The target was the bacterial protein Slr1999.

Target sequence: MKVKVILKILERDGWYVARIRGSHRQLKHPHKAGLVTVLGKPSDELAPGTLASILKQSSQAIRYYFMKYLVIIETTTTGFSAYSPDLPGCVATGKTKQEVEQNMSEAIAFHLEGMRLEGLTIPEPTSFSAYVTVAA

Starting binder sequence: SEEEELRYLMRLMERLENGDDPKEIAKEALKFIKENVDEEYVEDFQEPVEDIMKEGNPETKKDFLKLILVILMKDVIARSQ

The two are predicted to dock like this:
């Protein structure tokens, strides 16, 4: 794997080159702590074990994109509203069920990004739903 | 649709985390890339996925494929907005 290939992958993950010293590129992420160091010219092949080292340095934020949060969707006079019990203040609206689901997905992503920027702990998704049948 | 694409990628991630063979996950990821990623960017994903299959370290393969799947999911989410 060439150095330019891993640099492009890291860039797509949000890493940027903060400093260049000779053939050393030091990368930072706006939302991830630490540094990733990539050695060599873009046309060079990665040395053995270098990919594993880069992945270890960059791996901390992968978890944040796969969390499943419960979303409660309620009908309103003009459409739908949504919130998550695990994410206070994270809300969305939409005219259709599909629209509010998409808007809530975006709102959650934005909310978690803001929490990372402030150095806050990301809440774990602990809520779940249940339906109980009763005679009324 | 972007929702179907996201669900497919999330399923691949679950299989990878549950210990499915990274080689099989990579094959399915390549199929997704060829079918769903903009032609301009296909090689940017295809080449690294093909190269990682030559990697002898199974943990490195797994970690790299997880990173690729994350990036693909981000791209799908960005397109749906």
């Amino acid at each position: 794997m060439k150095v330019k290939v891993i640099l492009k992958i890291l860039e797509r993950d949000g890493w940027y080159v903060a400093r260049i010293r000779g053939s050393h590129r030091q990368l930072k992420h706006p939302h991830k702590a630490g540094l990733v160091t990539v050695l060599g010219k873009p046309s060079d092949e990665l040395a053995p074990g270098t990919l594993a080292s880069i992945l270890k340095q960059s791996s901390q934020a992968i978890r944040y994109y796969f969390m499943k949060y419960l979303v409660i969707i309620e009908t309103t006079t003009t459409g739908f509203s949504a919130y998550s019990p695990d994410l206070p203040g994270c809300v969305a609206t939409g005219k259709t069920k599909q629209e509010v689901e998409q808007n809530m997905s975006e709102a959650i992503a934005f909310h978690l990004e803001g929490m990372r920027l402030e150095g806050l702990t990301i809440p774990e998704p602990t809520s779940f739903s249940a339906y109980v049948t009763v005679a009324a | 649709s972007e929702e179907e694409e996201l669900r497919y990628l999330m399923r691949l991630m679950e299989r990878l985390e549950n210990g499915d063979d990274p080689k099989e996950i990579a094959k399915e990821a390549l199929k997704f890339i060829k079918e769903n990623v903009d032609e301009e960017y296909v090689e940017d994903f295809q080449e690294p996925v093909e190269d990682i299959m030559k990697e002898g370290n199974p943990e490195t393969k797994k970690d790299f494929l997880k990173l690729i799947l994350v990036i693909l999911m981000k791209d799908v989410i960005a397109r749906s907005q």

The structures and effects described here came from computational prediction, and binding was never measured.

The first step combined I68S, I71H and M73I, and predicted affinity decreased sharply. On the binder's fourth helix, Ile68 and Ile71 had covered target Ile9, while Met73 met target Phe66. The variant could not be placed reliably, perhaps because two polar side chains now faced a nonpolar patch.

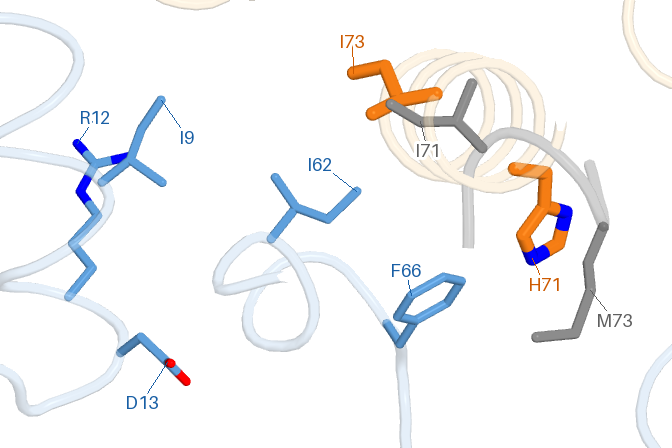
I71H and M73I near target Ile9, Asp13 and Phe66, with old side chains gray, new ones orange and target residues blue. In every panel, a dashed line is a polar contact in that particular model; the text counts only contacts that most of the models share.

Y41K, E47M, L67G and V70G together were predicted to diminish binding greatly. Binder Leu67 had rested against target Ile9 and Asp13, and Val70 against target Ile62, Tyr65 and Phe66. No dependable complex emerged; the glycines removed those side chains and may also have loosened the helix.

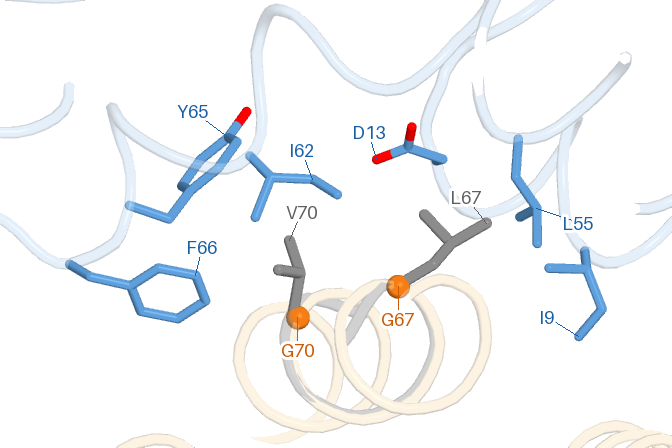
L67G and V70G overlaid on the earlier pose, near target Ile9, Asp13, Ile62 and Phe66.

With M13G, E14D and V70S, predicted affinity increased substantially, and this design became the reference. The binder shifted, and its Ser70 exchanged valine's nonpolar contacts for hydrogen bonds to target Asp13 and Lys32. Binder Asp14 formed a salt bridge with target Arg63, and binder Asp63 gained a hydrogen bond to target Ser59. These polar links plausibly outweighed the loss of binder Met13's contact with target Phe66 and binder Lys74's salt bridge to target Asp13.

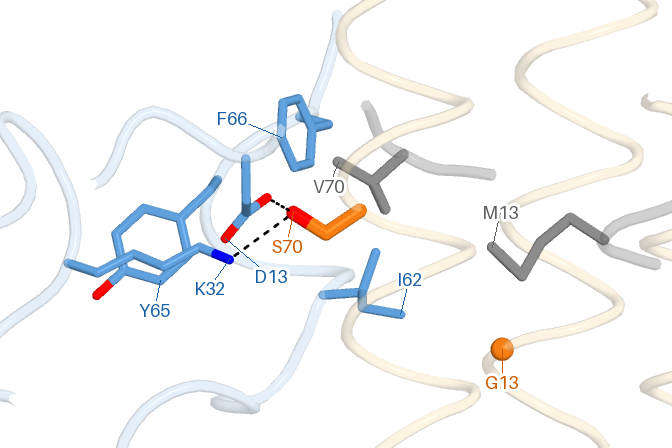
V70S and M13G with target Asp13, Lys32, Ile62 and Phe66.

Next came E17N, D63H and S70D, which were predicted to diminish binding severely. The model found no trustworthy arrangement. Both binder residues that had just gained hydrogen bonds were replaced, and Asp70 would have brought a negative charge up against target Asp13.

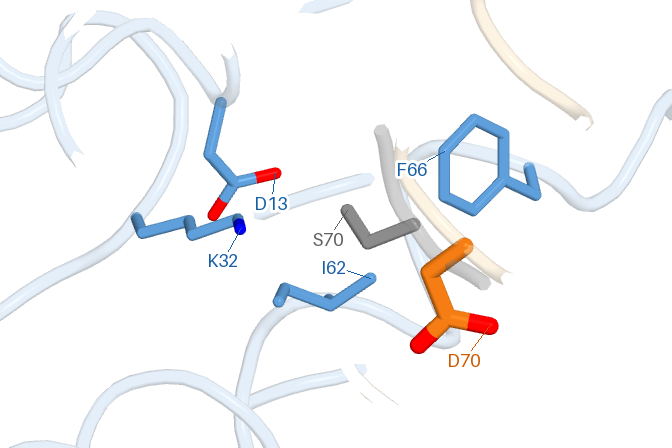
S70D beside target Asp13 and Lys32.

D14Q, Y41F, D44E and L67F brought a large decrease in predicted affinity. Binder Phe67 reached more target residues than leucine had, including Leu10, Leu55 and Ile62, but the binder moved. Its salt bridges from positions 14 and 44 disappeared, as did the hydrogen bonds to target Ser59 and Asp13. Broader nonpolar contact apparently did not compensate.

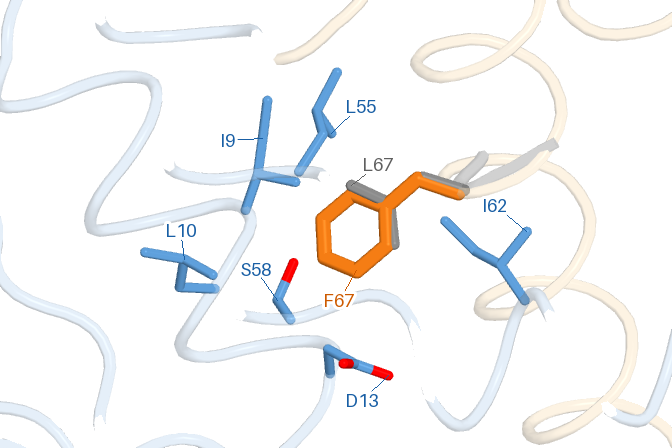
L67F with target Ile9, Leu10, Leu55 and Ile62, the old binder overlaid on the new pose.

The step carrying E3I, Y41F and F64T was predicted to diminish binding markedly. Binder Phe64 had spanned target Met1, Ile9 and Leu55, whereas the small threonine only grazed that region. Binder Ile3 found target Phe110 in a shifted pose, but the same two hydrogen bonds were lost.

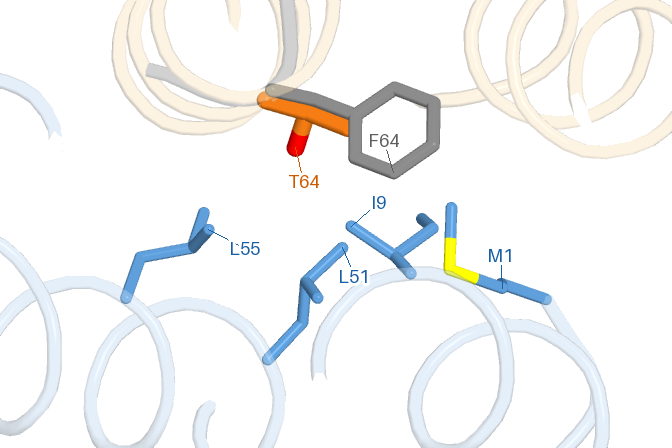
F64T near target Met1, Ile9 and Leu55, the old binder overlaid on the new pose.

Predicted affinity decreased steeply with M10K, I52F and K74P. Binder Met10 and Lys74 had both touched target Phe66, and binder Ile52 had met target Met1. The variant's position was uncertain, though proline within a helix was an obvious suspect.

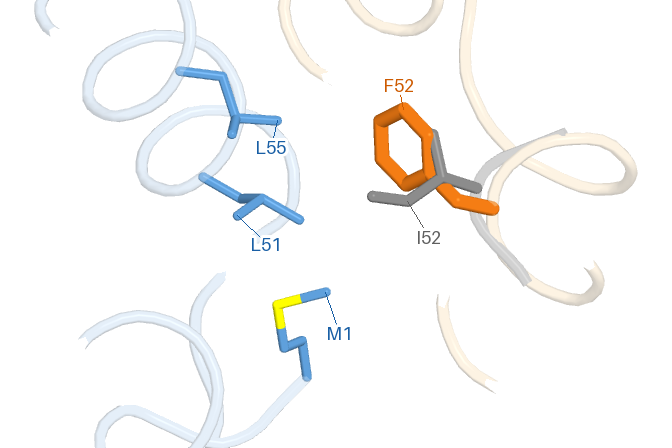
I52F overlaid on the earlier pose, near target Met1, Leu51 and Leu55.

E3D, K66A and L67Q were likewise predicted to diminish binding greatly, leaving no credible complex. Alanine would have shortened the binder's reach toward target Ser59, while glutamine put a polar amide where leucine had covered target Ile9.

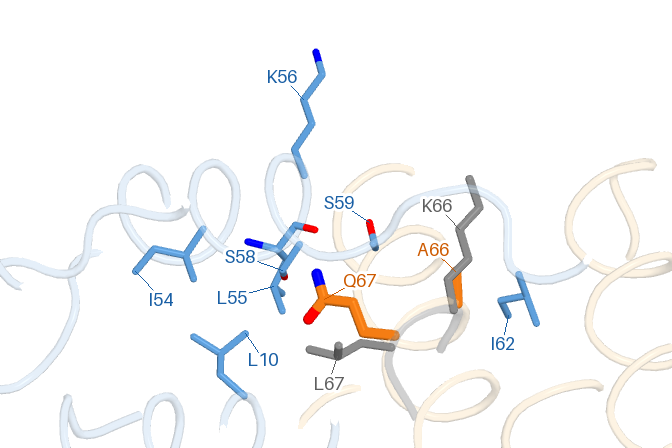
L67Q and K66A overlaid on the earlier pose, near target Leu10, Leu55 and Ser59.

For M10I and D44S, predicted affinity decreased. Binder Asp44, on the third helix, had formed salt bridges with target Lys8 and Arg12, which a short, neutral serine could not maintain. Binder Ile10 also lost methionine's contact with target Phe66, so either replacement could have contributed.

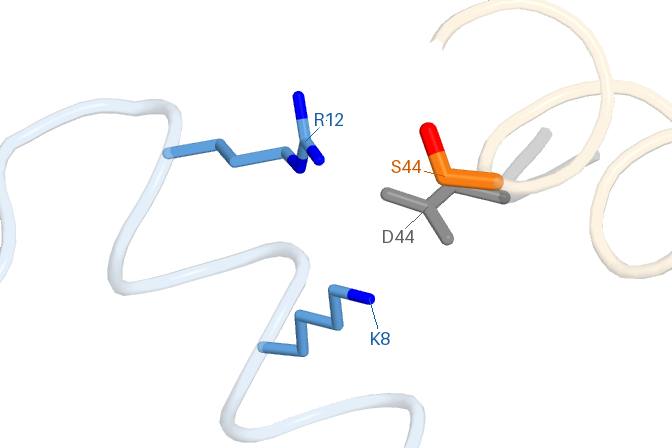
D44S with target Lys8 and Arg12.

A step combining E3D, T60W, K66H and L69Y was predicted to diminish binding heavily. Binder Thr60 had skimmed target Ala52 and Leu55, and binder Leu69 had touched target Ile62. Larger rings may have crowded these sites, but the modelled complex was too uncertain to tell.

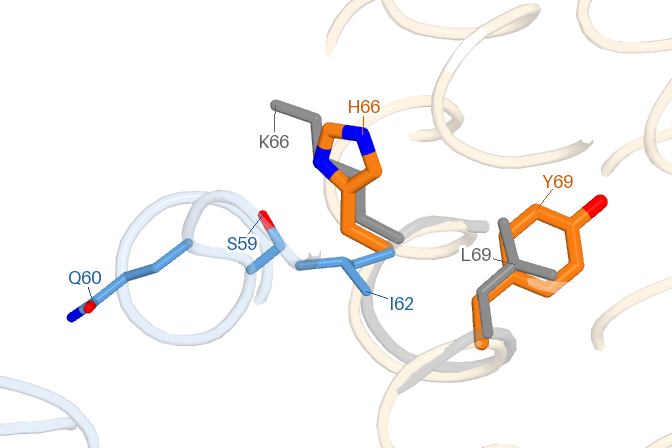
K66H and L69Y overlaid on the earlier pose, near target Ser59 and Ile62.

R7A and I52T led to a large decrease in predicted affinity. Neither residue at binder position 7 held the target, while Thr52 only brushed the target Met1 that isoleucine had engaged. The binder shifted and lost its hydrogen bond to target Ser59, suggesting that this small nonpolar contact helped seat it.

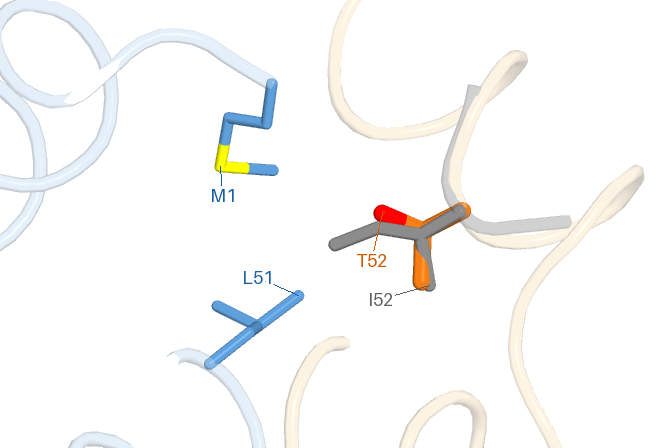
I52T near target Met1 and Leu51, the old binder overlaid on the new pose.

The replacements M10L, D63E, S70R and I77S were predicted to diminish binding strongly. Binder Arg70 made a salt bridge with target Asp13 but also approached the positive target Lys32, whereas serine had hydrogen-bonded to both. In the shifted pose, binder Glu63 lacked the bond to target Ser59, and binder positions 10 and 77 left target Phe66.

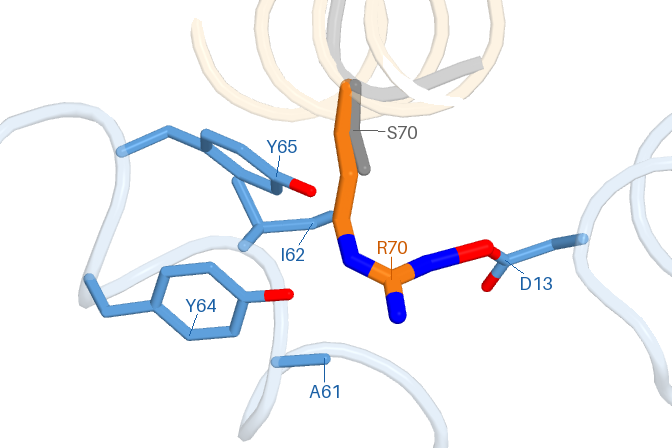
S70R near target Asp13, Ile62 and Tyr65, the old binder overlaid on the new pose.

With D44Y and I71F, predicted affinity again decreased sharply, and the binder could not be located with confidence. Tyrosine removed the charge facing target Lys8 and Arg12. Phenylalanine may have been too bulky for isoleucine's place against target Ile9, Arg12 and Asp13.

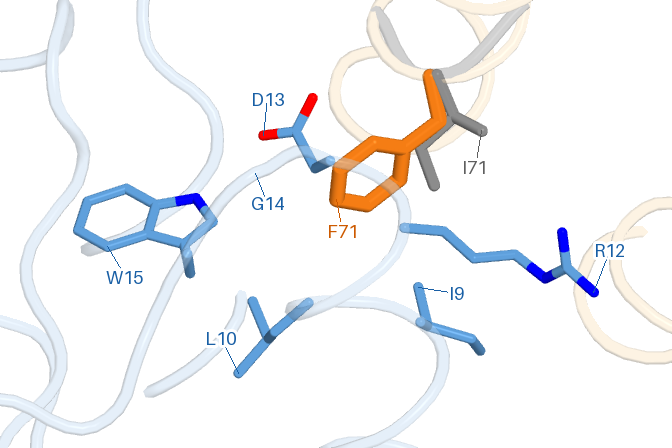
I71F overlaid on the earlier pose, near target Ile9, Arg12 and Asp13.

D14Q and I71Q were predicted to diminish binding drastically. The first removed the acid paired with target Arg63, and the second made the side chain facing target Ile9 polar. Without a reliable structure, both remained possible causes.

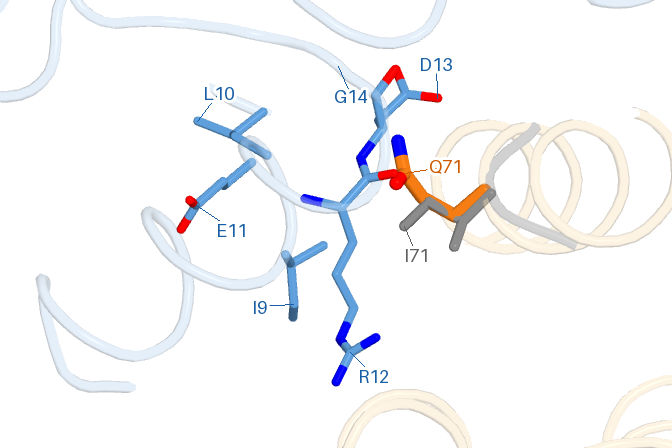
I71Q overlaid on the earlier pose, near target Ile9, Arg12 and Asp13.

F64E, S70N and K74Y left predicted affinity essentially unchanged, and the reference was kept. The binder adopted a different pose, with its Glu64 off the target and its Asn70 against target Leu55. Binder Tyr74 now lay against target Ile9, Leu10 and Ala61 and hydrogen-bonded to target Asp13, perhaps offsetting the lost contacts.

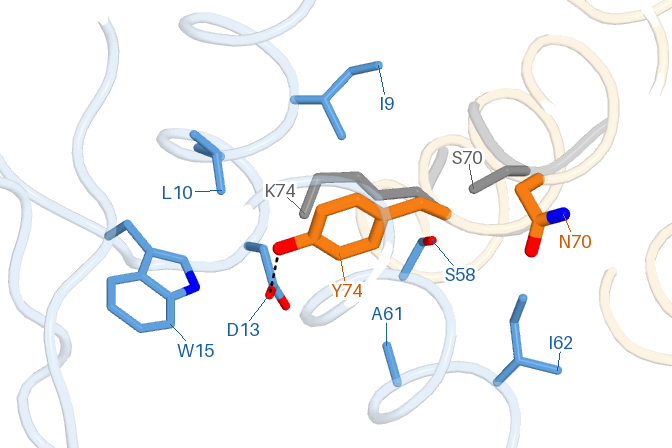
K74Y and S70N near target Ile9, Leu10 and Asp13, the old binder overlaid on the new pose.

G13M, Y41I, D51E and I71V were predicted to boost binding, and all four entered the reference. The restored binder Met13 touched target Ala61, and the longer binder Glu51 reached the backbone of target Met1 with a hydrogen bond. Binder Val71 stayed against target Arg12 and Asp13 while leaving Ile9, and binder Ile41 kept only a faint contact with target Arg12. The added contacts offered a plausible explanation, although no replacement was tested alone.

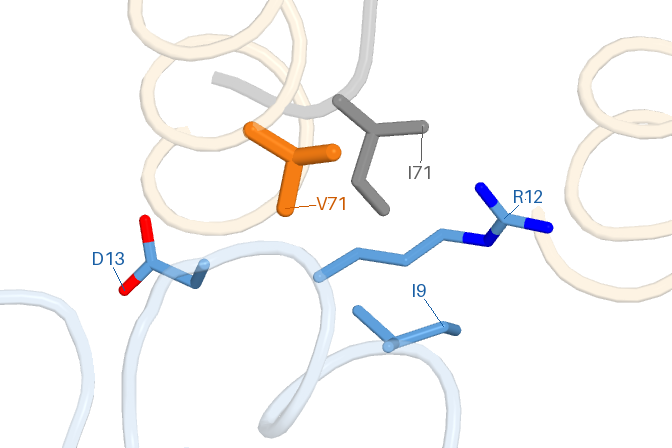
I71V with target Ile9, Arg12 and Asp13.

Predicted affinity increased with K66I and K74R, and both were carried forward. Lysine at binder position 66 had touched only target Ser59; in the shifted pose, isoleucine also met target Ile62 and Arg63, without bringing a like charge to the arginine. Binder Arg74 kept the contact with target Asp13 and added a hydrogen bond to the backbone of target Arg12, a role well suited to its guanidinium group.

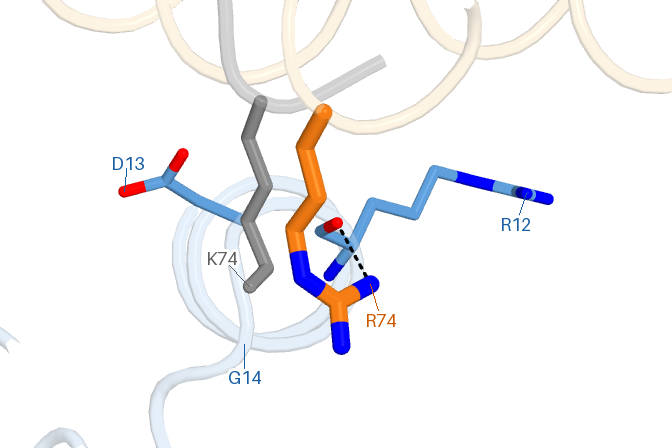
K74R with target Arg12, Asp13 and Gly14.

M13K, D63S, L67V and S70Q were predicted to diminish binding considerably. The shorter binder Val67 lost leucine's contacts with target Ile9, Leu10 and Ile62 as the pose shifted. Binder Ser63 made no hydrogen bond to target Ser59, and binder Gln70 bonded to target Lys32 instead of Asp13.

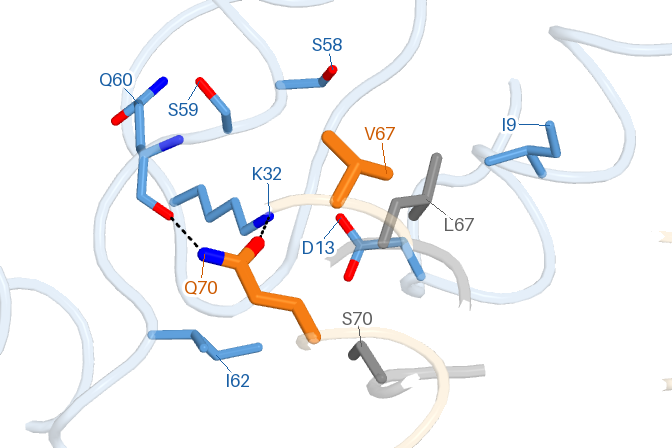
L67V and S70Q with target Ile9, Asp13, Lys32 and Ile62.

F45W, L67E and M73S produced a large decrease in predicted affinity, with no convincing placement. Binder Glu67 would have put a charge among target Ile9, Leu10 and Ile62, next to the acidic Asp13. The other replacements enlarged the ring facing target Ile9 and Arg12 and shortened the side chain reaching target Phe66.

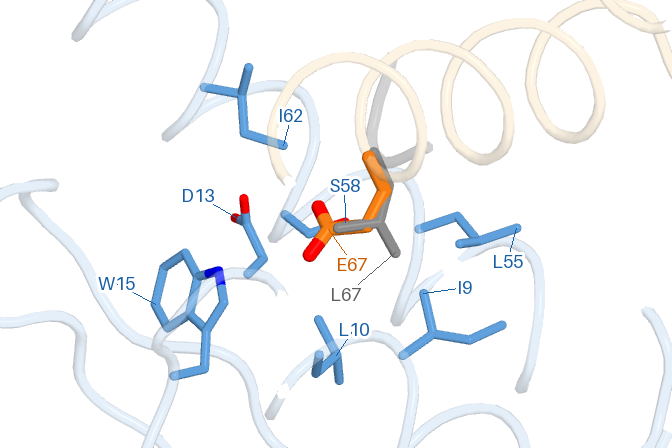
L67E overlaid on the earlier pose, near target Ile9, Leu10, Asp13 and Ile62.

The best design was therefore the reference obtained with K66I and K74R, which also carried E14D, Y41I, D51E, V70S and I71V. Its interface was modelled confidently, and its predicted affinity was far above the starting design's.

Final binder sequence: SEEEELRYLMRLMDRLENGDDPKEIAKEALKFIKENVDEEIVEDFQEPVEEIMKEGNPETKKDFLILILSVLMRDVIARSQ

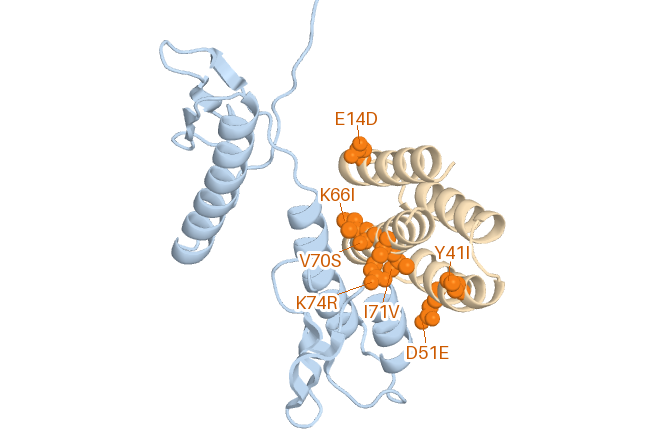
The final complex, with the target pale blue, the binder pale orange and side chains differing from the start as orange spheres.

Overall, the predictions favored a nonpolar core contributed by the binder's third and fourth helices. Phe45, Ile52, Phe64, Ile66 and Leu67 covered target Met1, Ile9, Leu10, Leu51, Leu55 and Ile62, while binder Met73 reached target Phe66. Leucine at 67 and a compact branched residue at 71 were preferred, and Phe64 was replaced without predicted cost only in a different pose.

Around that core, the predictions favored well-matched polar partners: binder Asp44 for target Lys8 and Arg12, binder Glu17 for target Arg63, binder Asp63 for target Ser59 and binder Ser70 for target Asp13. Binder Glu51 and Arg74 added hydrogen bonds to the target's backbone. Since every replacement came in company, individual preferences remained inferences. The changes to avoid appeared to be replacing Leu67 or either aspartate at 44 and 63, putting polar or aromatic groups at 71, charging position 70, and introducing proline or glycine into the fourth helix.